# Replacements in a minibinder against a putative 3-methyladenine DNA glycosylase

The target was a putative bacterial 3-methyladenine DNA glycosylase.

Target sequence: MKKKTTIEVARDLLGTKLVHDTGAVKYTSLIVETEAYLGETDEAAHSYLKRRTKRTEVMFMPAGAIYMYQMHRQVLLNFITMEEGVPEAVLIRAVEPLTGISEMELNRGLKSGIEVSNGPGKLTQAMEFSMEDYGKTLFDSNIWLEKA

Starting binder: QKLIEEPGGLIEDKDGVVATFKKKGSKVNLHTNKESFKKFSKETKKYILSRLKEFAKINPNFEKDYEELKKYL

Here is the predicted structure of the unmutated complex.
């Protein structure tokens, strides 16, 4: 069985359905754009372990873990791709809304069309992703992926 | 000497066009798969095309993919 690289994961996510089921609203969207973050060499990974901070601890989470990153007023959605100790991830940069669109528009201040979710901080606001999702996994939570 | 990482280039596979850029420490991937592109809304298609034009400034090979996908707008 061939293990996928972070780049292969970033490519394979394109066109898949991202689901966030809050119980009140089931948001679904197609993933349009991703970005792979590759770790440093073995030396950088070693140095990284010595300088661990709370913000970077999630990069040591297992493959399939959800890493939420706060950047100013934006929350960014990342999926951990490699085993613990290999700090690689895929950022979700843009999605196309499929269901829950009216709620997405409300969450985005009544913006519609392409402006709803055509950016990493836009899509998280639209689909109600927050720092509360930090540390969930794609295998056993209310956030998951489906083939479209 | 090459101090900047080479662009990853565009790889065309049997499922369509996949756009990947390499840069220092990360790679940006745009959805350019032809089958999926046809399913997207017209607005999303325009977003993808605009991103391909930006990528073409870095790697001219993306101009071919822009022109190919534009046919399905």

All structures and outcomes were computed rather than measured, each effect reflecting how a predictive model rated the interface.

Candidate 1. T20I/Y47I scored far below the starting design, with no reliable binding pose. Binder Tyr47 had lain against target Val32, Ala94 and Asn118 and hydrogen-bonded to Glu33, a bond isoleucine cannot make. Binder Thr20 had no stable contact, making position 47 the likelier cause.

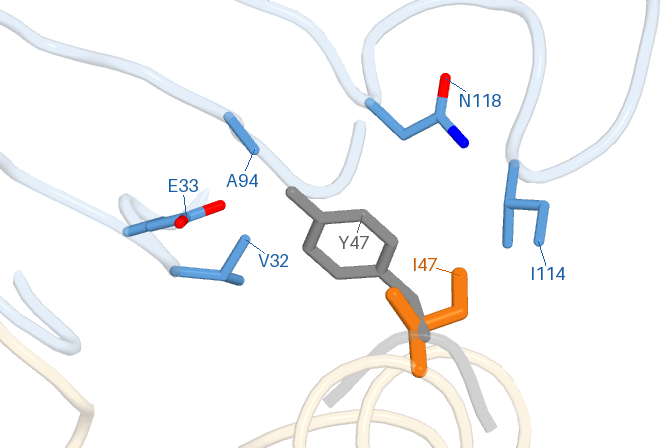
Y47I beside target Val32, Glu33, Ala94 and Asn118, with the old side chain gray, the new one orange and target residues blue. The close-ups each come from a single predicted structure, whose polar contacts are dashed; the text counts only contacts that most of the models share.

Candidate 2. T20F/Y47L was predicted to be strongly deleterious, again leaving the pose uncertain. Leucine, like isoleucine, lacks tyrosine's ring and hydroxyl, although the second replacement prevented a firm attribution.

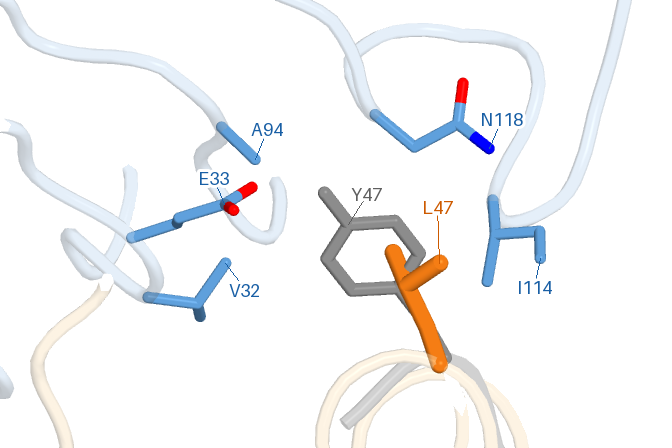
Y47L beside target Val32, Glu33, Ala94 and Asn118.

Candidate 3. With K22E/K24P, the modelled interface improved, and this became the current lead. Neither position touched the target consistently before or after, though binder Val28 gained contact with target Glu33. Proline may have stiffened the binder's loop, but the contacts offered little explanation.

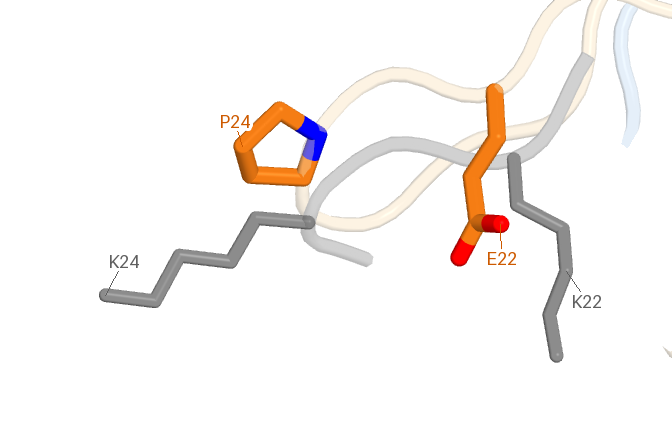
K24P and K22E, with no target residue near enough to draw.

Candidate 4. Y47F/R51L scored far below the current lead and could not be placed reliably. Binder Tyr47 had given target Glu33 a hydrogen bond, and binder Arg51 had given it a salt bridge. Removing both polar partners may have left that carboxylate poorly satisfied.

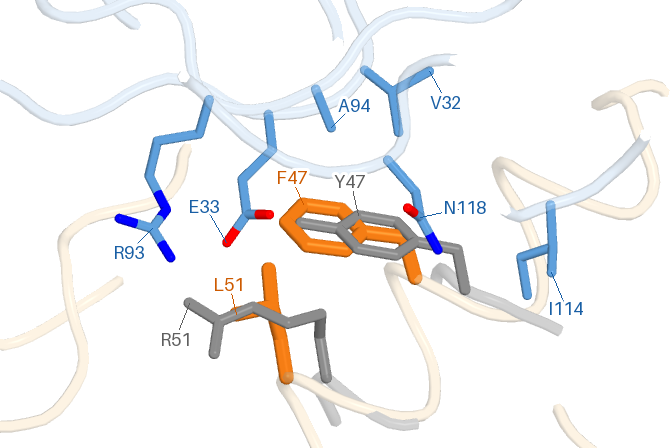
Y47F/R51L, overlaid on the earlier pose, near target Glu33, Arg93 and Ala94.

Candidate 5. Under F40Q/R51D, the modelled interface deteriorated sharply, with no dependable pose. Binder Phe40 had covered target Val32, a job less suited to polar glutamine. Aspartate at binder position 51 would also put negative charge near target Glu33. Either could have been responsible.

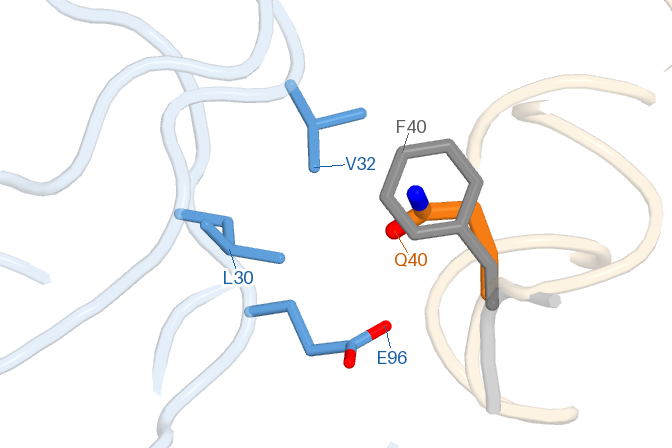
F40Q, overlaid on the earlier pose, near target Leu30, Val32 and Glu96.

Candidate 6. Y47N alone was predicted to be strongly deleterious, and no convincing pose emerged. This isolated the importance of binder position 47. Asparagine can donate hydrogen bonds, but it was probably too short to reach target Glu33 while covering Ala94 and Asn118.

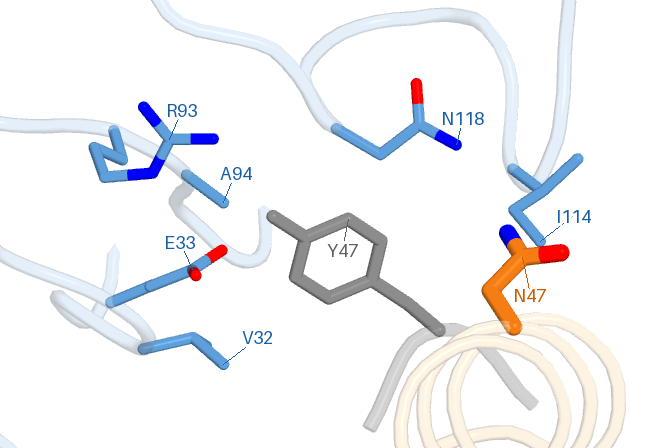
Y47N, overlaid on the earlier pose, near target Glu33, Ala94 and Asn118.

Candidate 7. N29L was predicted to be beneficial and became the current lead. In the binder's third strand, Asn29 had hydrogen-bonded to target Arg11. Leucine gave up that bond, rested against both Ala10 and Arg11, and kept the backbone pairing with Thr34. Binder Val17 also gained contact with target Arg11 and Leu14. Nonpolar packing against this target helix apparently outweighed the lost bond.

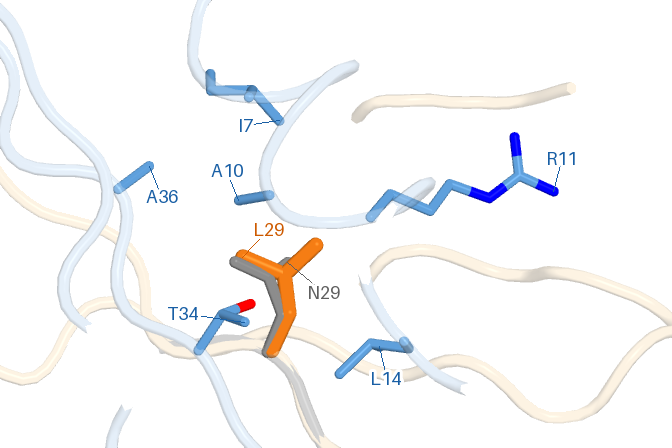
N29L among target Ala10, Arg11, Leu14 and Thr34.

Candidate 8. D13L/V28Y/L30F/F40A scored far below the current lead, without a trustworthy pose. It removed binder Asp13's salt bridge to target Arg11, enlarged two strand residues beside target Glu33, and deleted the ring that had touched target Val32 and Glu96. Crowding and lost packing were both plausible causes.

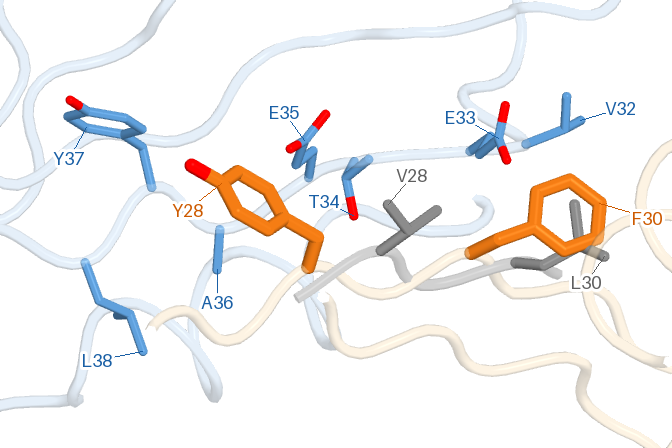
V28Y and L30F, overlaid on the earlier pose, near target Val32, Glu33 and Glu35.

Candidate 9. The modelled interface improved with D13Y/S26I/K27V/H31D, and all four replacements were carried forward. Binder Ile26 still touched target Glu35 but lacked serine's hydrogen bond. Binder Val27 and Asp31 kept their backbone bonds to target Ala36 and Val32, respectively. Position 13 lost its salt bridge to target Arg11, which binder Glu12 took over. Isoleucine and valine favor strands and may have steadied the pairing, but no replacement was isolated.

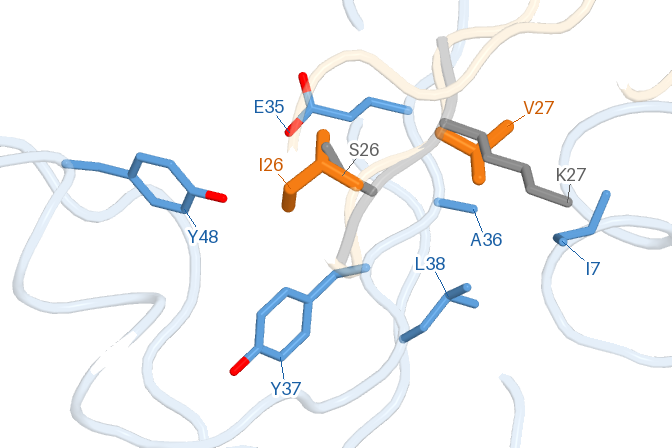
K27V and S26I near target Ile7, Glu35, Ala36 and Tyr37.

Candidate 10. E43Y/Y47D was predicted to be strongly deleterious, leaving the binder's placement uncertain. Binder Glu43 had touched target Ile114, and tyrosine added bulk there. More suspect was binder Asp47, which replaced a hydrogen-bond donor to target Glu33 with a short side chain of like charge.

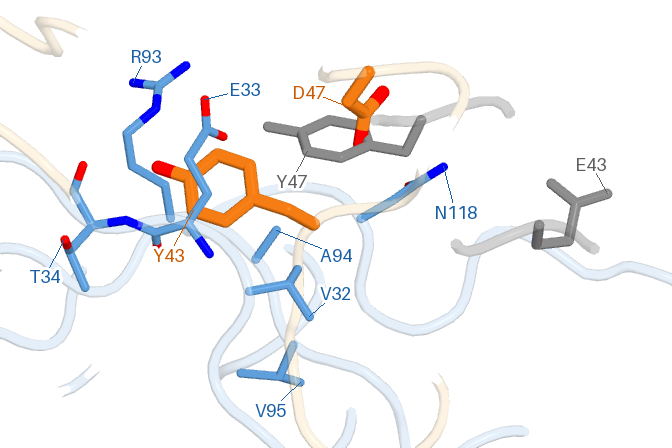
E43Y/Y47D, overlaid on the earlier pose, near target Glu33, Ala94 and Asn118.

Candidate 11. I26L/F40W/E43K/R51K scored below the current lead. Binder Leu26 reached target Tyr37 and Tyr48, Trp40 reached Gly15 and Leu30, Lys43 bonded to the Gly113 backbone, and Lys51 kept the Glu33 salt bridge. However, binder Asp31 lost its backbone bond to target Val32. The larger tryptophan may have disturbed that strand pairing, so that extra contacts brought no net benefit.

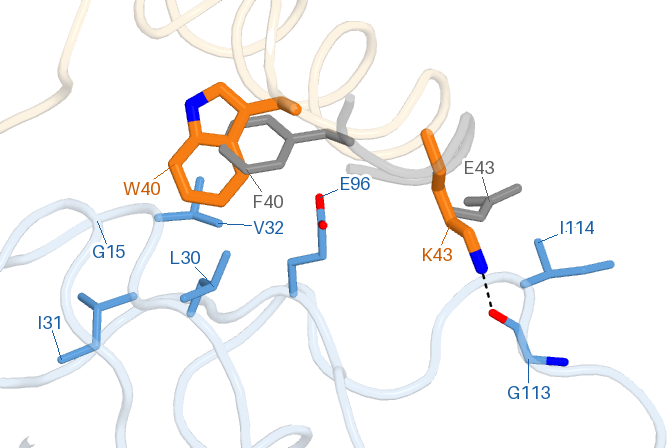
F40W and E43K near target Gly15, Leu30, Val32, Gly113 and Ile114.

Candidate 12. E22Q/K39R was predicted to be neutral and was not kept. Glutamine removed the like-charge pairing of binder Glu22 with target Glu35, while binder Arg39, like the lysine before it, only grazed target Glu96. Both positions appeared peripheral.

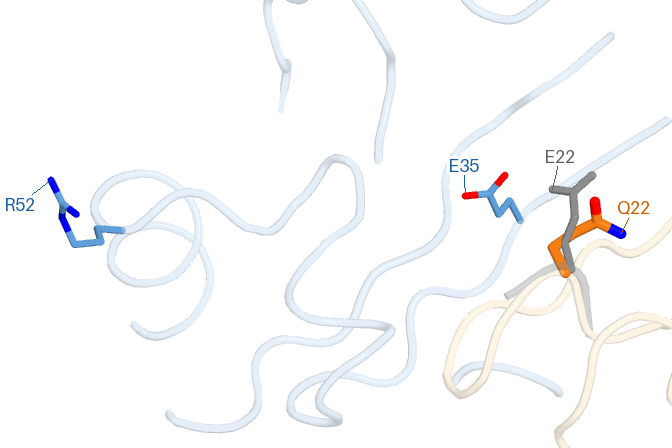
E22Q near target Glu35 and Arg52.

Candidate 13. I26V/Y47H scored about level with the current lead, which stayed in place. Binder Val26 touched target Glu35 and Tyr37. Binder His47 preserved the hydrogen bond to target Glu33 and the packing against Ala94 and Asn118, and added a bond to the Asn118 backbone. A ring carrying a donor seemed able to stand in for tyrosine.

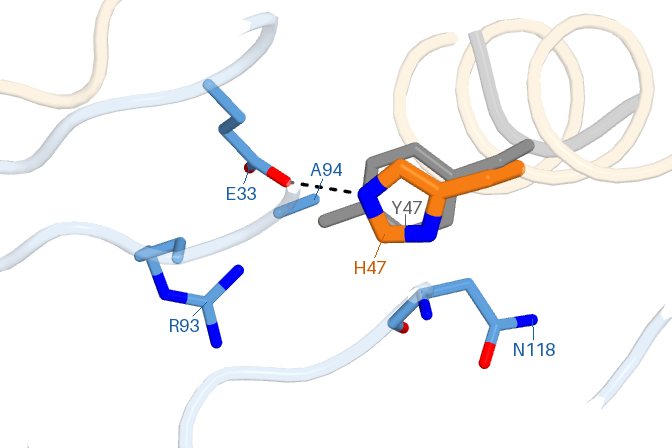
Y47H among target Glu33, Arg93, Ala94 and Asn118.

Candidate 14. E43N/D65F was predicted to be beneficial and became the current lead. Where binder Glu43 had only rested on target Ile114, asparagine hydrogen-bonded to the Gly113 backbone, touched Glu115 and bonded through its own backbone to Asn118. A neutral amide plausibly suited this acidic loop better. Binder position 65 made no stable contact in either form, though an indirect contribution remained possible. Binder Asp15 also replaced Glu12 as the salt-bridge partner of target Arg11.

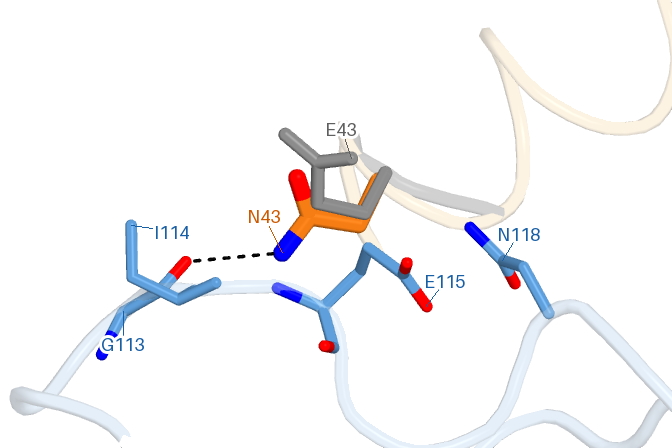
E43N beside target Gly113, Ile114, Glu115 and Asn118.

Candidate 15. With L29E, the modelled interface deteriorated. Binder Glu29 kept leucine's contacts, reached target Leu14 and formed a salt bridge with Arg11, but binder Asp15 lost its own bridge to that arginine. As with the original asparagine, a polar group seemed less suitable here than leucine, perhaps because it was costly to bury.

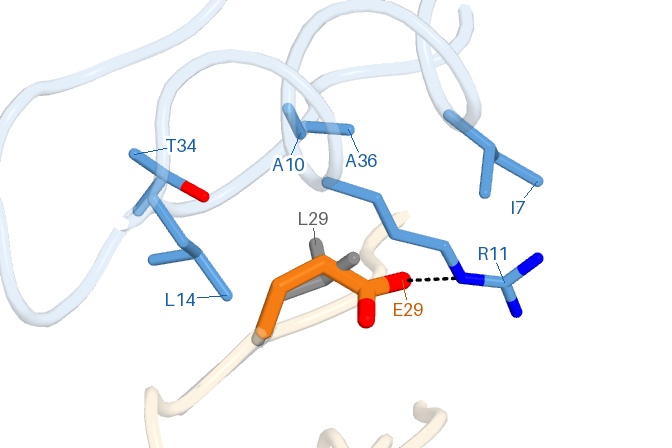
L29E among target Ala10, Arg11, Leu14 and Thr34.

Candidate 16. T44E/R51M scored far below the current lead and gave no reliable pose. Binder Thr44 had fitted against target Val32 and hydrogen-bonded to Glu96, where a longer, negative glutamate could cause crowding and repulsion. Methionine at binder position 51 also removed the salt bridge to target Glu33.

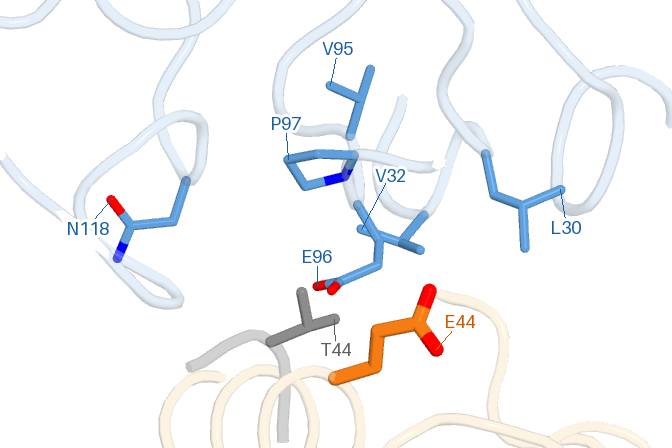
T44E near target Leu30, Val32 and Glu96.

Candidate 17. R51M alone was predicted to be neutral and was not adopted. Binder Met51 made only glancing contact with target Glu33 and Arg93. Losing the salt bridge to the former may have been offset by relieving repulsion from the latter. The bridge was therefore dispensable here, implicating T44E in the previous candidate's decline.

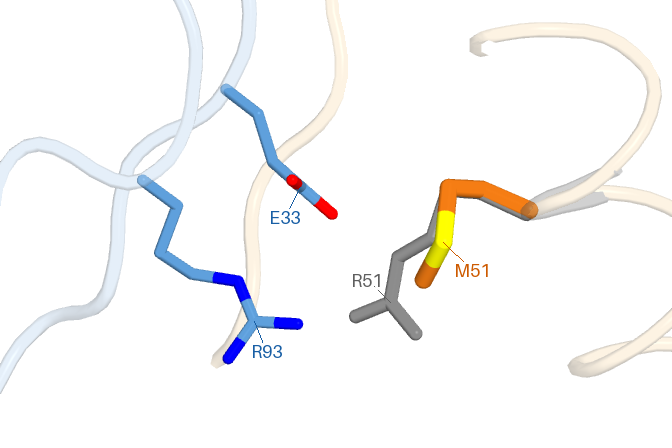
R51M near target Glu33 and Arg93.

Candidate 18. Y13K/Y47R was predicted to be deleterious. Binder Arg47 formed a salt bridge with target Glu33 and still lay against Ala94 and Asn118, but brought positive charge close to Arg93. Binder Lys13 lost the contact that tyrosine had by then made with target Arg11. Either replacement could have contributed.

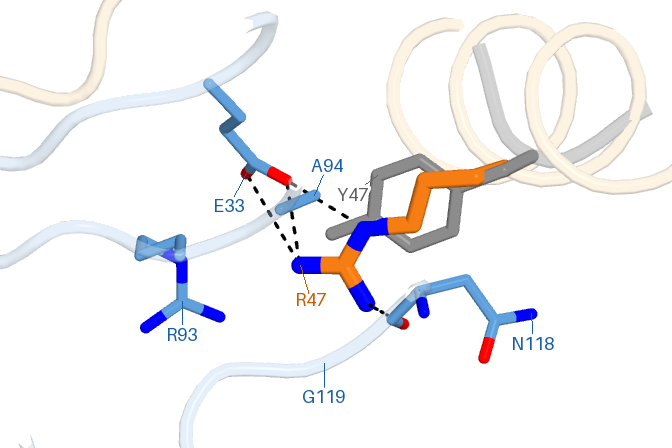
Y47R among target Glu33, Arg93, Ala94 and Asn118.

Candidate 19. Y13L left the modelled interface essentially unchanged and was not retained. Leucine lay against target Arg11 as tyrosine had, suggesting that binder position 13 did not need an aromatic ring.

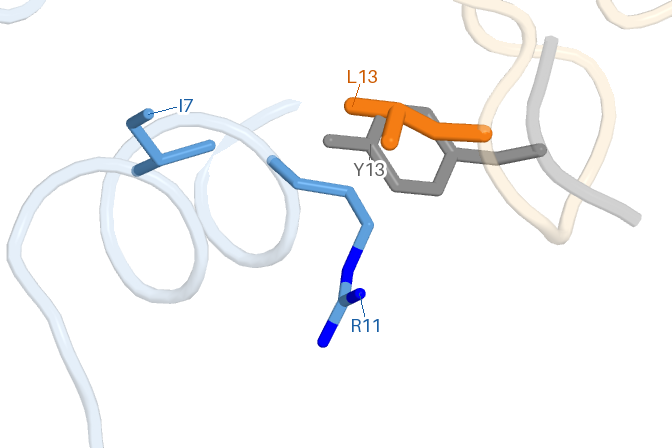
Y13L near target Ile7 and Arg11.

The best design overall was candidate 14, carrying D13Y/K22E/K24P/S26I/K27V/N29L/H31D/E43N/D65F. It scored far above the starting design, and its interface was predicted with confidence.

Final binder: QKLIEEPGGLIEYKDGVVATFEKPGIVVLLDTNKESFKKFSKNTKKYILSRLKEFAKINPNFEKFYEELKKYL

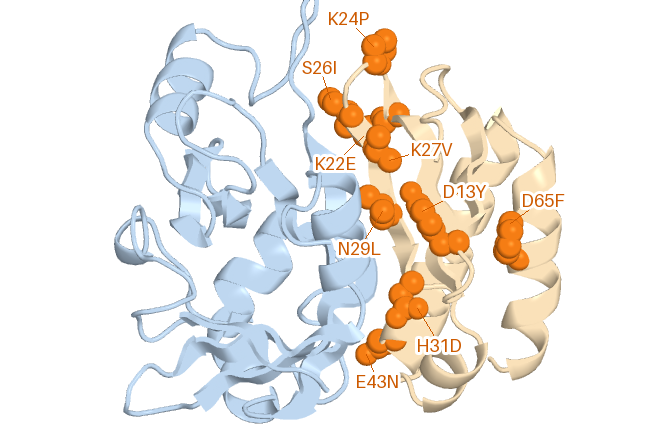
The final complex, with the target pale blue, the binder pale orange and side chains that differ from the start as orange spheres.

The predictions favored a binder strand paired with the target backbone at Val32, Thr34 and Ala36. Along that strand, they favored leucine at binder position 29, against target Ala10 and Arg11, over asparagine or glutamate. Branched nonpolar residues at binder positions 26 and 27 belonged to an improved combination.

In the binder's second helix, position 47 did best with a ring able to donate a hydrogen bond to target Glu33, either tyrosine or histidine. Every candidate with a short polar or purely nonpolar residue there fared very poorly. The predictions also supported a small donor, threonine, at binder position 44 beside target Val32 and Glu96, and more tentatively Asn43 against the target's Gly113 loop and Phe40 over its Val32. Binder positions 13 and 51 tolerated leucine and methionine, respectively. The predictions argued against acidic residues at binder positions 44 and 47, and against gaining side-chain contacts at the expense of strand pairing.